# Reading a helical binding site one side chain at a time

A single glutamine sits on an exposed helix of the target, with mostly hydrophobic neighbors on either side. Such a surface asks two things of a binder: greasy side chains to cover the hydrophobic patch, and something polar to satisfy the glutamine.

The target was barrier-to-autointegration factor, a small DNA-binding protein that helps link chromatin to the nuclear envelope. The binder was a nanobody, a single antibody domain that reaches its target mainly through three loops, CDR1, CDR2 and CDR3. Structures and changes in binding alike were computed, and nothing here was measured in a laboratory.

Target sequence: MSSTSQKHRDFVAEPMGEKPVGSLAGIGDVLGRKLEEKGFDKAYVVLGQFLVLRKDEELFREWLKETCGANAKQSRDCSGCLREWCDAFL

Starting nanobody sequence: QVQLVESGGGLVQAGGSLRLSCAASGRTFGIFLMGWFRQAPGKEREFVAVVWLKGGITDYAHSVKGRFTISRDNAKNTVYLQMNSLKPEDTAVYYCAVYRPSPLVGVEQYWGQGTQVTVSS

The predicted pose of the binder on its target:
Amino acid sequence: MSSTSQKHRDFVAEPMGEKPVGSLAGIGDVLGRKLEEKGFDKAYVVLGQFLVLRKDEELFREWLKETCGANAKQSRDCSGCLREWCDAFL
Amino acid sequence: QVQLVESGGGLVQAGGSLRLSCAASGRTFGIFLMGWFRQAPGKEREFVAVVWLKGGITDYAHSVKGRFTISRDNAKNTVYLQMNSLKPEDTAVYYCAVYRPSPLVGVEQYWGQGTQVTVSS
């Protein structure tokens, strides 16, 4: 039984292309808008930071909290979504 | 198909300063992130600083925050790293990196050849 959301499963099912940042698990309208205000409007831009941090999920979650105010669950959802996507496509 | 040319490395005494430069050429359209990493002997390559081309947001490794400043010149596709108050612990090969979107895999990452920075005590 999967404990991941449908949003997570949808995101990791295909290349992210030009999908908006709000397509990432854990990133809803509020966090998405905050990220967009800082120029992080596409999921691939956020993937860039994940790769800068060499897929270190703890460091990435700290960055996400500081950047858009994500809570612990939102941060874990987003980092896990990106990690699984990277495992499938990178 | 992005070429990166790094410069500015060298030998400097502790407390001194250096300025690194990295110019990107080739298929630079779409670069959204540029940054610096470093690798000391026997250690893994680690993040130093990045700048987001859209919006100009920066981020730094804790160990260099307050001492290093990343900046960029969009017209020249060039990123700089101003390194002040250098410590022997900053001794490493410094690598420039740039990131472009890739339709198939999300992001393409390109690396420079590295430039040696040596800080003597």
């Amino acid at each position: 039984m999967s404990s991941t959301s449908q949003k997570h499963r949808d995101f990791v099912a295909e290349p992210m292309g030009e999908k908006p940042v709000g397509s990432l698990a854990g990133i809803g309208d509020v966090l998405g808008r905050k990220l967009e205000e800082k120029g992080f409007d596409k999921a691939y831009v956020v993937l860039g930071q994940f790769l800068v941090l060499r897929k270190d999920e703890e460091l990435f979650r700290e960055w996400l909290k500081e950047t858009c105010g994500a809570n612990a669950k939102q941060s874990r959802d987003c980092s896990g979504c990106l990690r699984e996507w990277c495992d499938a496509f990178l | 198909q992005v070429q990166l040319v790094e410069s500015g490395g060298g030998l400097v005494q502790a407390g001194g300063s250096l300025r690194l430069s990295c110019a990107a050429s080739g298929r630079t359209f779409g670069i959204f992130l540029m940054g610096w990493f470093r690798q000391a002997p026997g250690k893994e390559r680690e993040f130093v600083a990045v700048v987001w081309l859209k919006g100009g947001i920066t981020d730094y490794a804790h160990s260099v925050k307050g001492r290093f400043t990343i900046s960029r010149d969009n017209a020249k596709n060039t990123v700089y790293l101003q390194m002040n108050s250098l410590k022997p612990e900053d001794t490493a090969v410094y690598y420039c990196a740039v990131y472009r979107p890739s339709p198939l895999v999300g992001v393409e990452q390109y690396w420079g050849q590295g430039t040696q920075v040596t800080v003597s005590s």

Residues are numbered sequentially along each chain, not by an antibody scheme. The glutamine is Q49 of the target. Around it lie V45, G48 and V52 on the helix, with F40 and D41 in a nearby loop. In the starting model, the binder's W52 and D59 both reached Q49, F32 covered Y44, V45 and G48, and several residues gathered on V52. The binder's K54 formed a salt bridge with D41.

Each candidate below carried one edit to the baseline, meaning the best design so far. It is worth pausing after each edit is introduced to guess its effect.

## Y99F

The first edit was in CDR3, where the binder's Y99 rested against V52 of the target. Y99F removed the hydroxyl group and kept the aromatic ring.

The edit was predicted to be strongly beneficial, so F99 entered the baseline. In the new model F99 touched G48 as well as V52. Nearby, the binder's W52 also gained contact with G48, and K54 lay closer against D41, while L33 let go of G48. A likely reason is that a purely hydrophobic ring suits this greasy part of the helix better than one carrying a polar group.

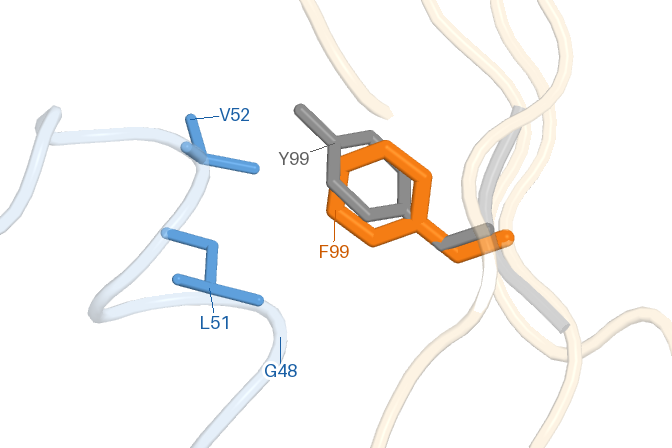
Close-up of Y99F, with the old side chain in gray, the new one in orange, and the target's G48, L51 and V52 in blue. Dashes in these pictures mark polar contacts in a single prediction; the discussion ignores those that don't recur across predictions.

## W52M

W52 sat in CDR2, and in the baseline its broad ring system covered the target's F40, V45, G48 and Q49. W52M put a flexible, unbranched side chain in its place.

This candidate was predicted to be strongly deleterious, and the baseline stood. M52 still touched F40 and V45 but lost G48 and Q49. Two neighbors also lost ground: K54 no longer lay against D41, nor F99 against G48. Methionine is hydrophobic but has no aromatic ring, which probably left it a poorer cover for this surface.

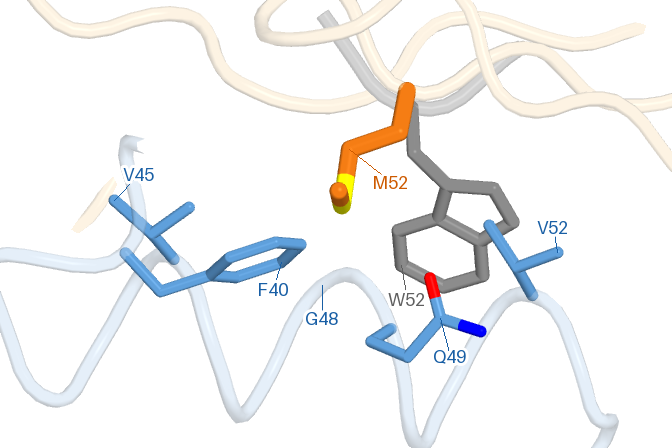
Close-up of W52M, with the old binder laid onto the new pose and the target's F40, V45, G48, Q49 and V52 shown.

## Q109F

Q109, near the end of CDR3, made only slight contact with L51 of the target. Q109F exchanged a polar side chain for a large aromatic one.

Modelling judged the edit to be strongly deleterious, so Q109 was kept. F109 found no lasting contact on the target at all. The likely lesson is that a big hydrophobic group brings little when it has no partner to cover.

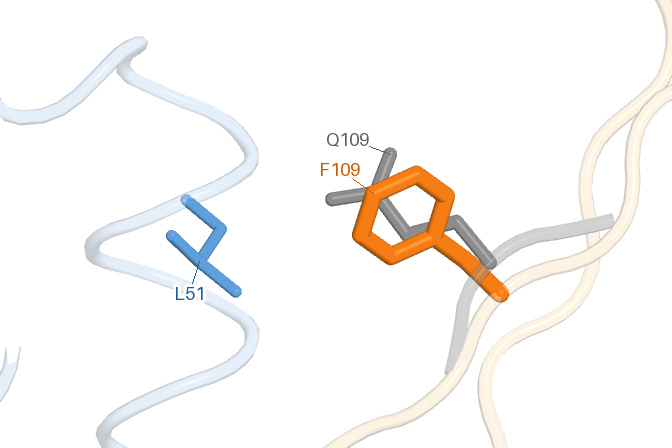
Close-up of Q109F, with the target's L51 shown.

## G106P

G106 lay in CDR3, close to the target's M16, Y44, L47 and W85 but hardly in touch with them. G106P added a compact, rigid ring at this spot.

The prediction was strongly deleterious, and G106 remained in the baseline. That came despite firmer contacts, since P106 rested on M16, L47 and W85. The contacts therefore don't explain the result. One possibility is that the loop needs glycine's flexibility, which proline takes away.

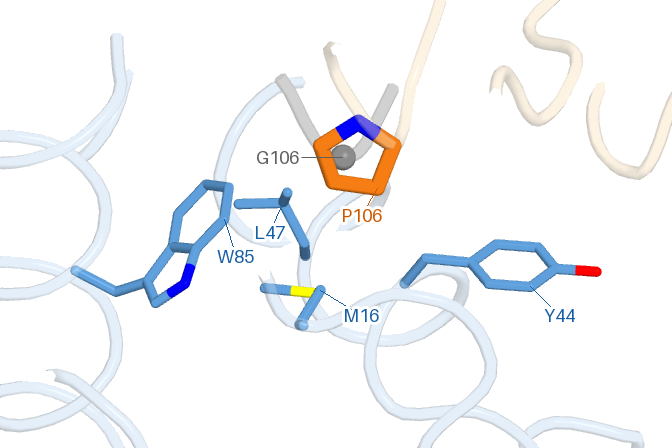
Close-up of G106P, with the target's M16, Y44, L47 and W85 shown.

## G106L

At the same CDR3 glycine, with the same light contacts to M16, Y44, L47 and W85, G106L introduced a larger, flexible hydrophobic side chain.

This edit, too, was expected to be strongly deleterious, and the baseline was unchanged. The model did not settle on a reliable arrangement, so no new contacts can be read from it. Leucine matches the greasy surroundings in character, so its size is the more likely problem.

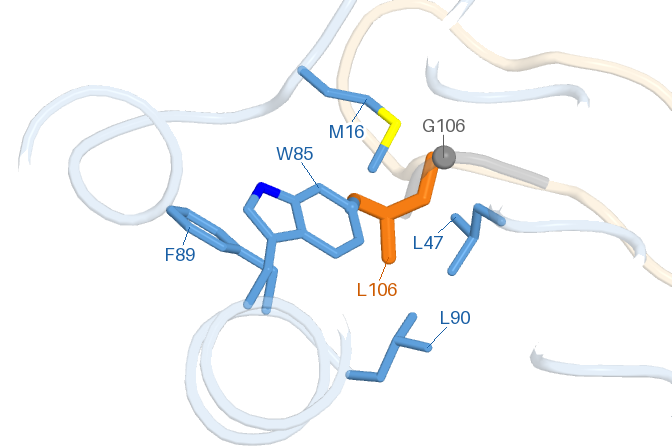
Close-up of G106L, with the target's M16, L47, W85, F89 and L90 shown.

## W52L

The next candidate returned to CDR2, where the baseline's W52 still covered F40, V45, G48 and Q49. W52L offered a smaller, branched hydrophobic side chain.

It was predicted to be strongly deleterious, leaving W52 in place. No trustworthy placement emerged, so the fate of the individual contacts is unknown. Like methionine, leucine lacks an aromatic ring, and that shared absence may be what counts.

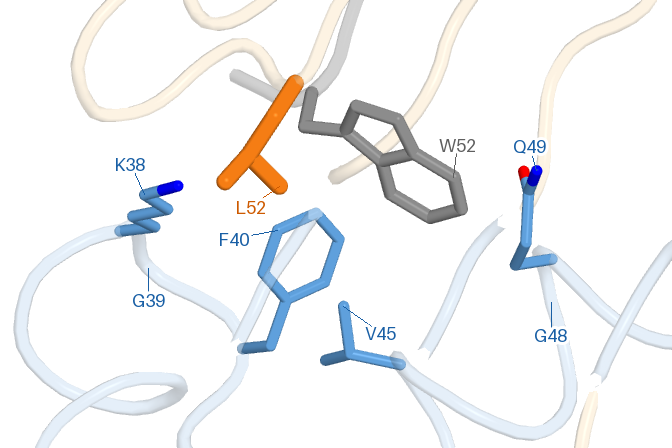
Close-up of W52L, with the variant laid onto the earlier design's pose and the target's K38, G39, F40, V45, G48 and Q49 shown.

## G55E

G55, also in CDR2, passed close to the target's K38 and G39 with little real contact. G55E placed a negatively charged side chain near the positive charge of K38.

Attractive as that pairing sounds, the edit was predicted to be strongly deleterious, and G55 stayed. E55 did rest against K38 and G39, but the neighboring K54 lost its close contact with D41. The new side chain may have disturbed a neighbor that was already well placed.

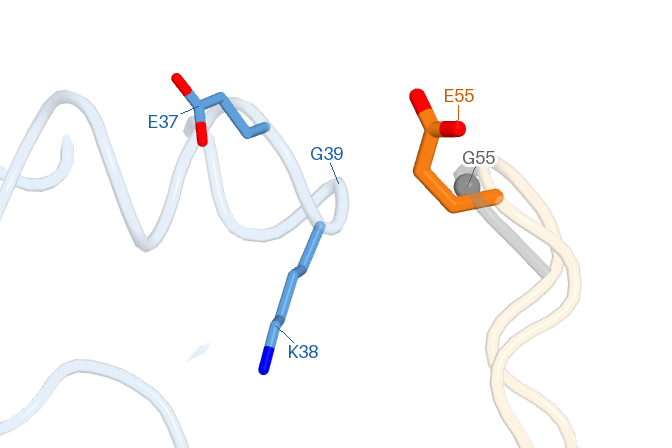
Close-up of G55E, with the target's E37, K38 and G39 shown.

## L33I

L33 belonged to CDR1 and grazed V52 of the target. L33I kept the side chain hydrophobic and the same size, moving only the branch point.

Even so, the computed effect was strongly deleterious, and the baseline kept L33. I33 itself gained contact, touching both G48 and V52. The losses fell elsewhere: W52 gave up V45 and G48, and K54 gave up its close contact with D41. The change of shape probably cost more at the neighbors than it earned locally.

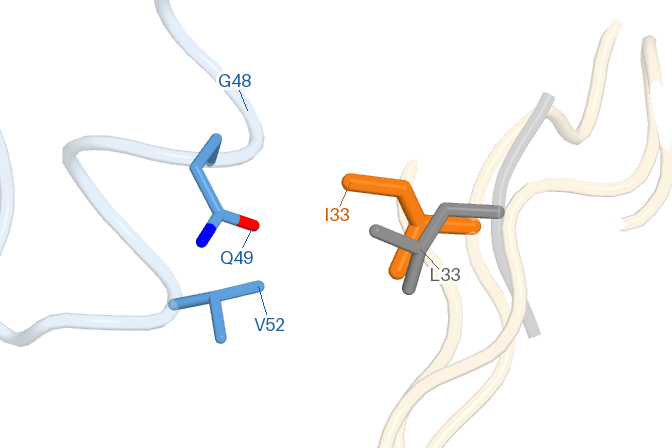
Close-up of L33I, with the target's G48, Q49 and V52 shown.

## G106R

G106R brought a long, positively charged side chain to the CDR3 glycine that sat lightly beside M16, Y44, L47 and W85.

The edit was predicted to be strongly deleterious, and glycine was retained. The model gave no dependable position for R106, so its contacts remain unknown. A bulky charge is an unlikely match for the mostly hydrophobic residues here.

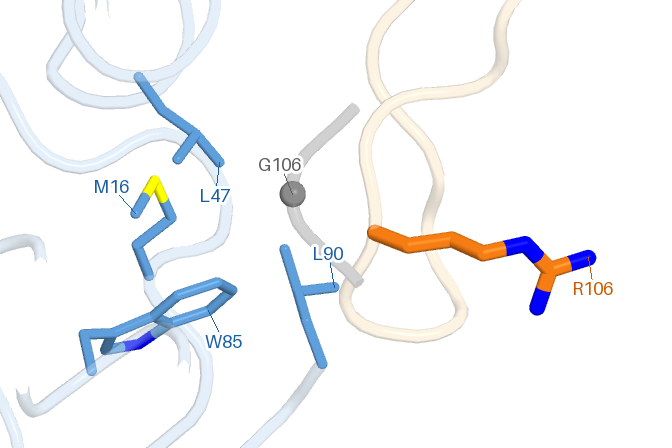
Close-up of G106R, with the target's M16, L47, W85 and L90 shown.

## W52Y

W52, in CDR2, still spanned F40, V45, G48 and Q49. W52Y kept an aromatic ring, though a smaller one, and added a hydroxyl group.

This edit was predicted to be beneficial, and Y52 joined F99 in the baseline. Y52 still covered F40, V45 and Q49, giving up G48. It also formed hydrogen bonds with Q49, one of them to that residue's backbone, and L33 gained contact with V52. Tyrosine probably suits this mixed surface because it offers both a ring and a polar group.

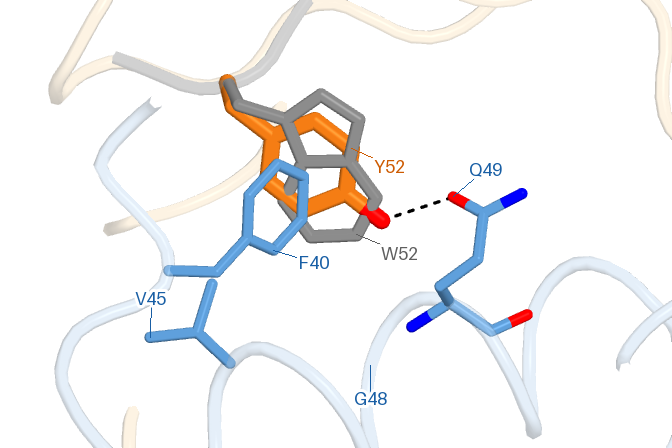
Close-up of W52Y, with the target's F40, V45, G48 and Q49 shown.

## Y52T

In the new baseline, Y52 covered F40, V45 and Q49 and hydrogen-bonded to Q49. Y52T kept a hydroxyl group but removed the ring.

The candidate was predicted to be strongly deleterious, so Y52 was kept. T52 touched only F40, and both hydrogen bonds to Q49 were gone. L33 shifted from V52 to G48, while E44 and K54 lost their close contacts with R54 and D41. Threonine was probably too small to do tyrosine's job.

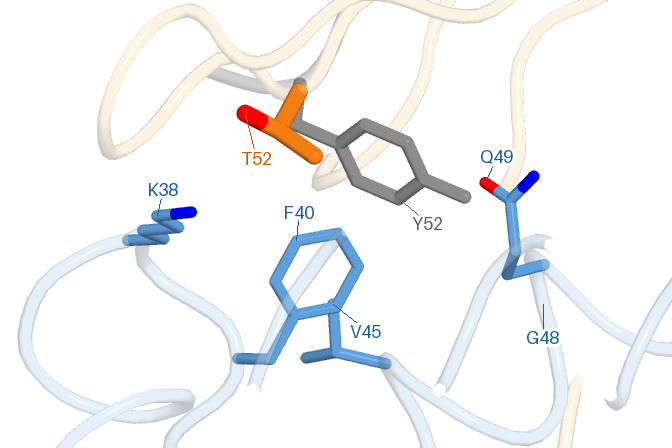
Close-up of Y52T, with the target's K38, F40, V45, G48 and Q49 shown.

## F32Y

F32, in CDR1, covered the target's Y44, V45 and G48. F32Y added one hydroxyl group to the ring.

Its predicted effect was strongly deleterious, and F32 remained. Y32 gained a hydrogen bond to the backbone of Y44 and still touched Y44 and V45, but it lost G48, and K54 again lost its close contact with D41. The extra polarity may have fitted poorly in a largely hydrophobic contact, even with a new hydrogen bond.

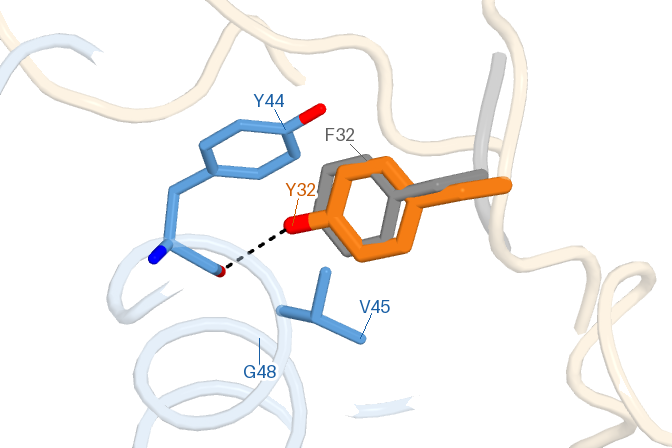
Close-up of F32Y, with the target's Y44, V45 and G48 shown.

## L104E

L104, in CDR3, only skimmed the target's P15, W85 and F89. L104E replaced a hydrophobic side chain with a negatively charged one.

The edit was predicted to be beneficial, and E104 was carried forward with F99 and Y52. The contacts don't account for it: E104 skimmed the same three residues, and L33 lost its contact with V52. Perhaps a side chain so little buried by the target is simply better off polar.

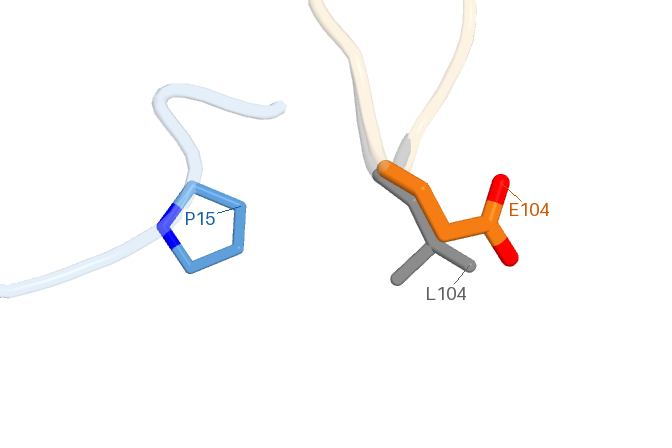
Close-up of L104E, with the target's P15 shown.

## F32S

F32 still lay across Y44, V45 and G48. F32S replaced its ring with a small polar side chain.

This was predicted to be strongly deleterious, and the baseline kept F32. The model reached no reliable arrangement, so new contacts cannot be described. Serine has neither the size nor the hydrophobic surface to replace phenylalanine, which is probably reason enough.

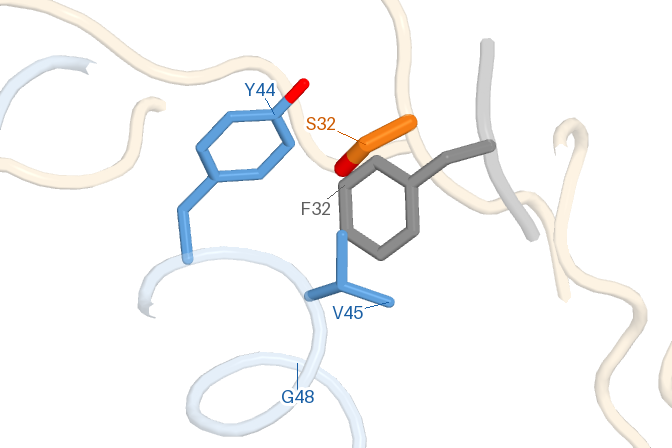
Close-up of F32S, with the target's Y44, V45 and G48 shown.

## P101W

P101, in CDR3, rested on Y44 of the target. P101W put the largest natural side chain in its place.

The edit was predicted to be neutral, and the baseline kept P101. W101 touched G17, E18 and Y44 and formed a hydrogen bond with E18. L33 gained G48 and V52, and D59 gained W63. Against this, V105 lost L90, and V107 lost L47 and L51. The gains and losses may roughly have cancelled.

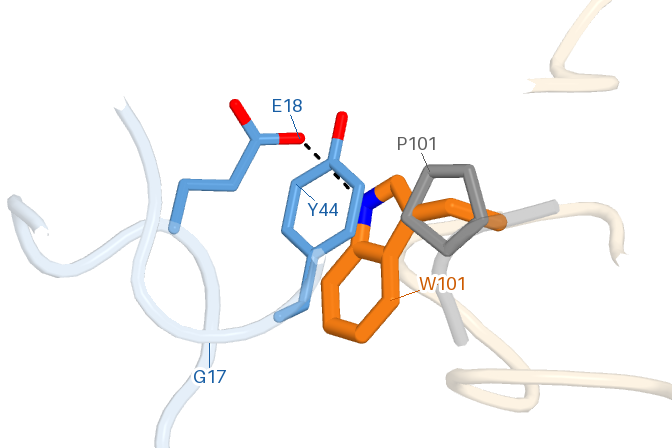
Close-up of P101W, with the target's G17, E18 and Y44 shown.

## V50F

V50, in CDR2, rested on V52 at the center of the site. V50F exchanged a compact hydrophobic side chain for a bulky aromatic one.

The computed verdict was strongly deleterious, so V50 stayed. The nanobody took up a different pose, in which F50 touched G17, E18 and Y44 instead of V52. The larger ring probably could not be accommodated in the original arrangement.

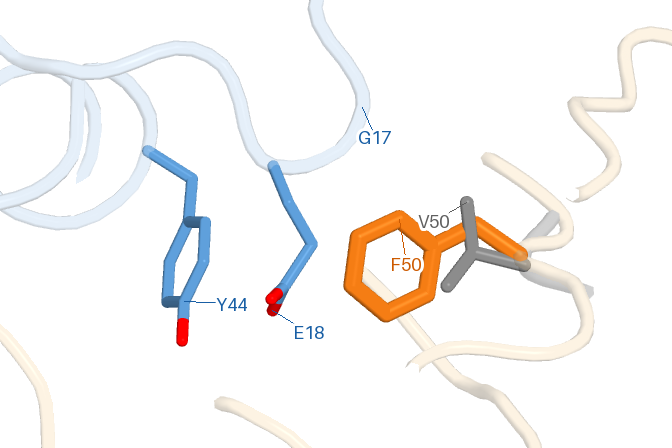
Close-up of V50F, with the old binder laid onto the new pose and the target's G17, E18 and Y44 shown.

## G55N

G55 ran close to K38 and G39 in the baseline, with little contact. G55N added a modest, uncharged polar side chain.

It was predicted to be strongly deleterious, and G55 was retained. N55 rested on K38, but E44 lost its close contact with R54, K54 lost its own with D41, and Y52 lost its hydrogen bond to the backbone of Q49. As the side chain was polar and fairly small, the position may tolerate little beyond glycine.

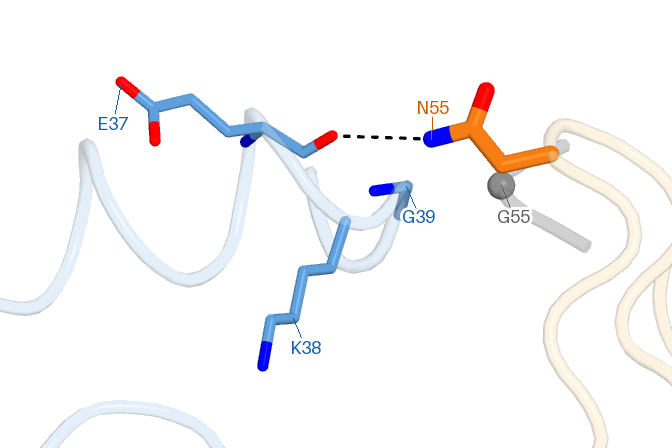
Close-up of G55N, with the target's E37, K38 and G39 shown.

## Y52S

Y52 still covered F40, V45 and Q49 and held its hydrogen bonds to Q49. Y52S left only a small side chain with a hydroxyl group.

The edit was predicted to be strongly deleterious, and Y52 remained. S52 kept a hydrogen bond to Q49, but the nanobody settled into a different pose. A hydrogen bond without the ring was probably too little to hold the original arrangement.

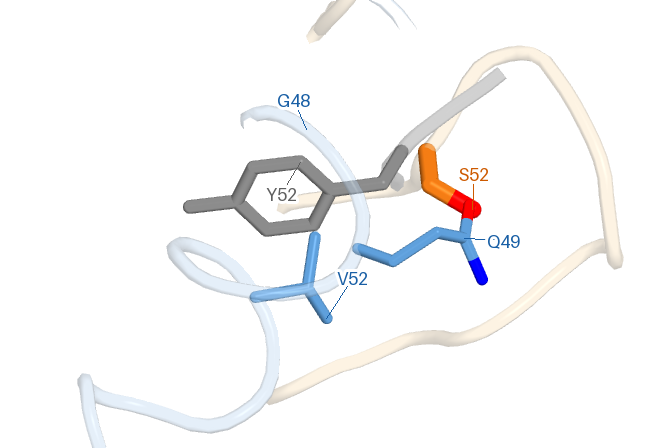
Close-up of Y52S, with the old binder laid onto the new pose and the target's G48, Q49 and V52 shown.

## V107K

V107, in CDR3, rested on the target's L47 and L51. V107K replaced a hydrophobic side chain with a long, positively charged one.

The prediction was strongly deleterious, and V107 stayed in the baseline. The model offered no reliable placement for K107. A positive charge is a poor match for two leucines, which is the likeliest reason.

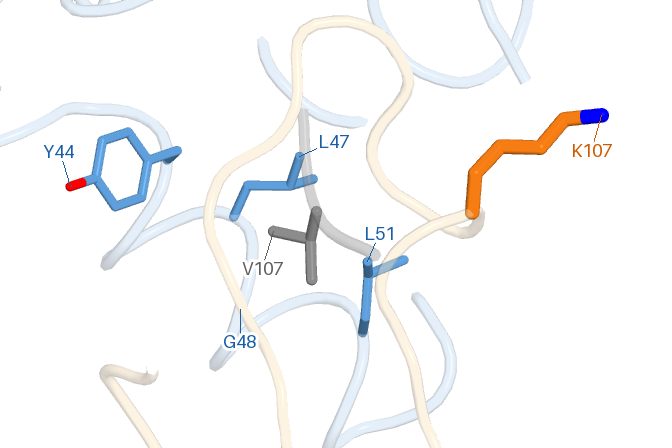
Close-up of V107K, with the variant laid onto the earlier design's pose and the target's Y44, L47, G48 and L51 shown.

## The design that remained

The best design carried Y99F, W52Y and L104E. Together they were predicted to be strongly beneficial relative to the starting nanobody, and the modelled interface was confident.

Final nanobody sequence: QVQLVESGGGLVQAGGSLRLSCAASGRTFGIFLMGWFRQAPGKEREFVAVVYLKGGITDYAHSVKGRFTISRDNAKNTVYLQMNSLKPEDTAVYYCAVFRPSPEVGVEQYWGQGTQVTVSS

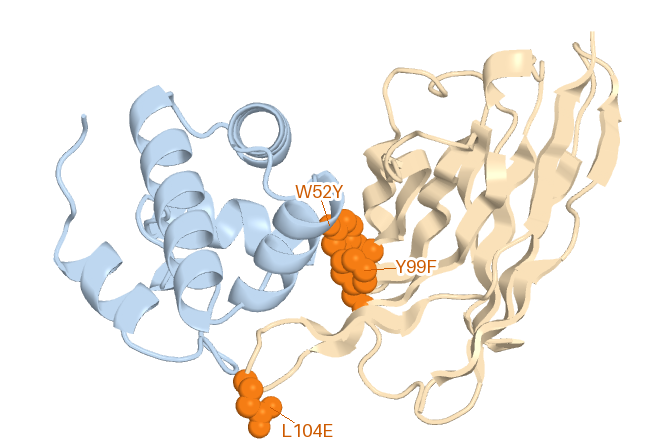
The whole final complex, with the target in pale blue, the binder in pale orange, and the side chains that differ from the start as orange spheres.

## What this target wants from a binder

The predictions favor a hydrophobic core over the helix. Binder position 99 should carry an aromatic side chain without a hydroxyl group, set against G48 and V52. Position 32 also favored phenylalanine: neither a tyrosine nor a serine was an adequate substitute. V50 and V107 appear to need compact hydrophobic side chains, facing V52 and the L47 and L51 pair respectively, though each was tested with only one replacement. L33 is similarly sensitive, since even isoleucine was unfavorable.

Q49 calls for a different chemistry. Position 52 favored tyrosine, which joins a ring over F40 and V45 to hydrogen bonds with Q49. Tryptophan was the next best choice tried. Methionine, leucine, threonine and serine all lacked a ring, and all fared much worse.

At the edges, charge has its place. The final model pairs the binder's K54 with D41 and its E44 with R54, and D59 hydrogen-bonds to Q49. None of these three was itself edited, so their importance is inferred. Still, K54 lost its close contact with D41 in several of the unfavorable candidates, which makes that contact worth watching. L104E suggests that a lightly touching position can favor a charge, though the contacts don't show why.

The predictions advise against filling the glycines. At G55, both glutamate and asparagine were unfavorable, and at G106, so were proline, leucine and arginine, even where the new side chain touched the target. They also advise against adding a large hydrophobic group with nothing to cover, as at Q109. P101 looks more forgiving, since tryptophan there was neutral. The broader lesson is that a new contact is worth having only if the neighboring ones survive it.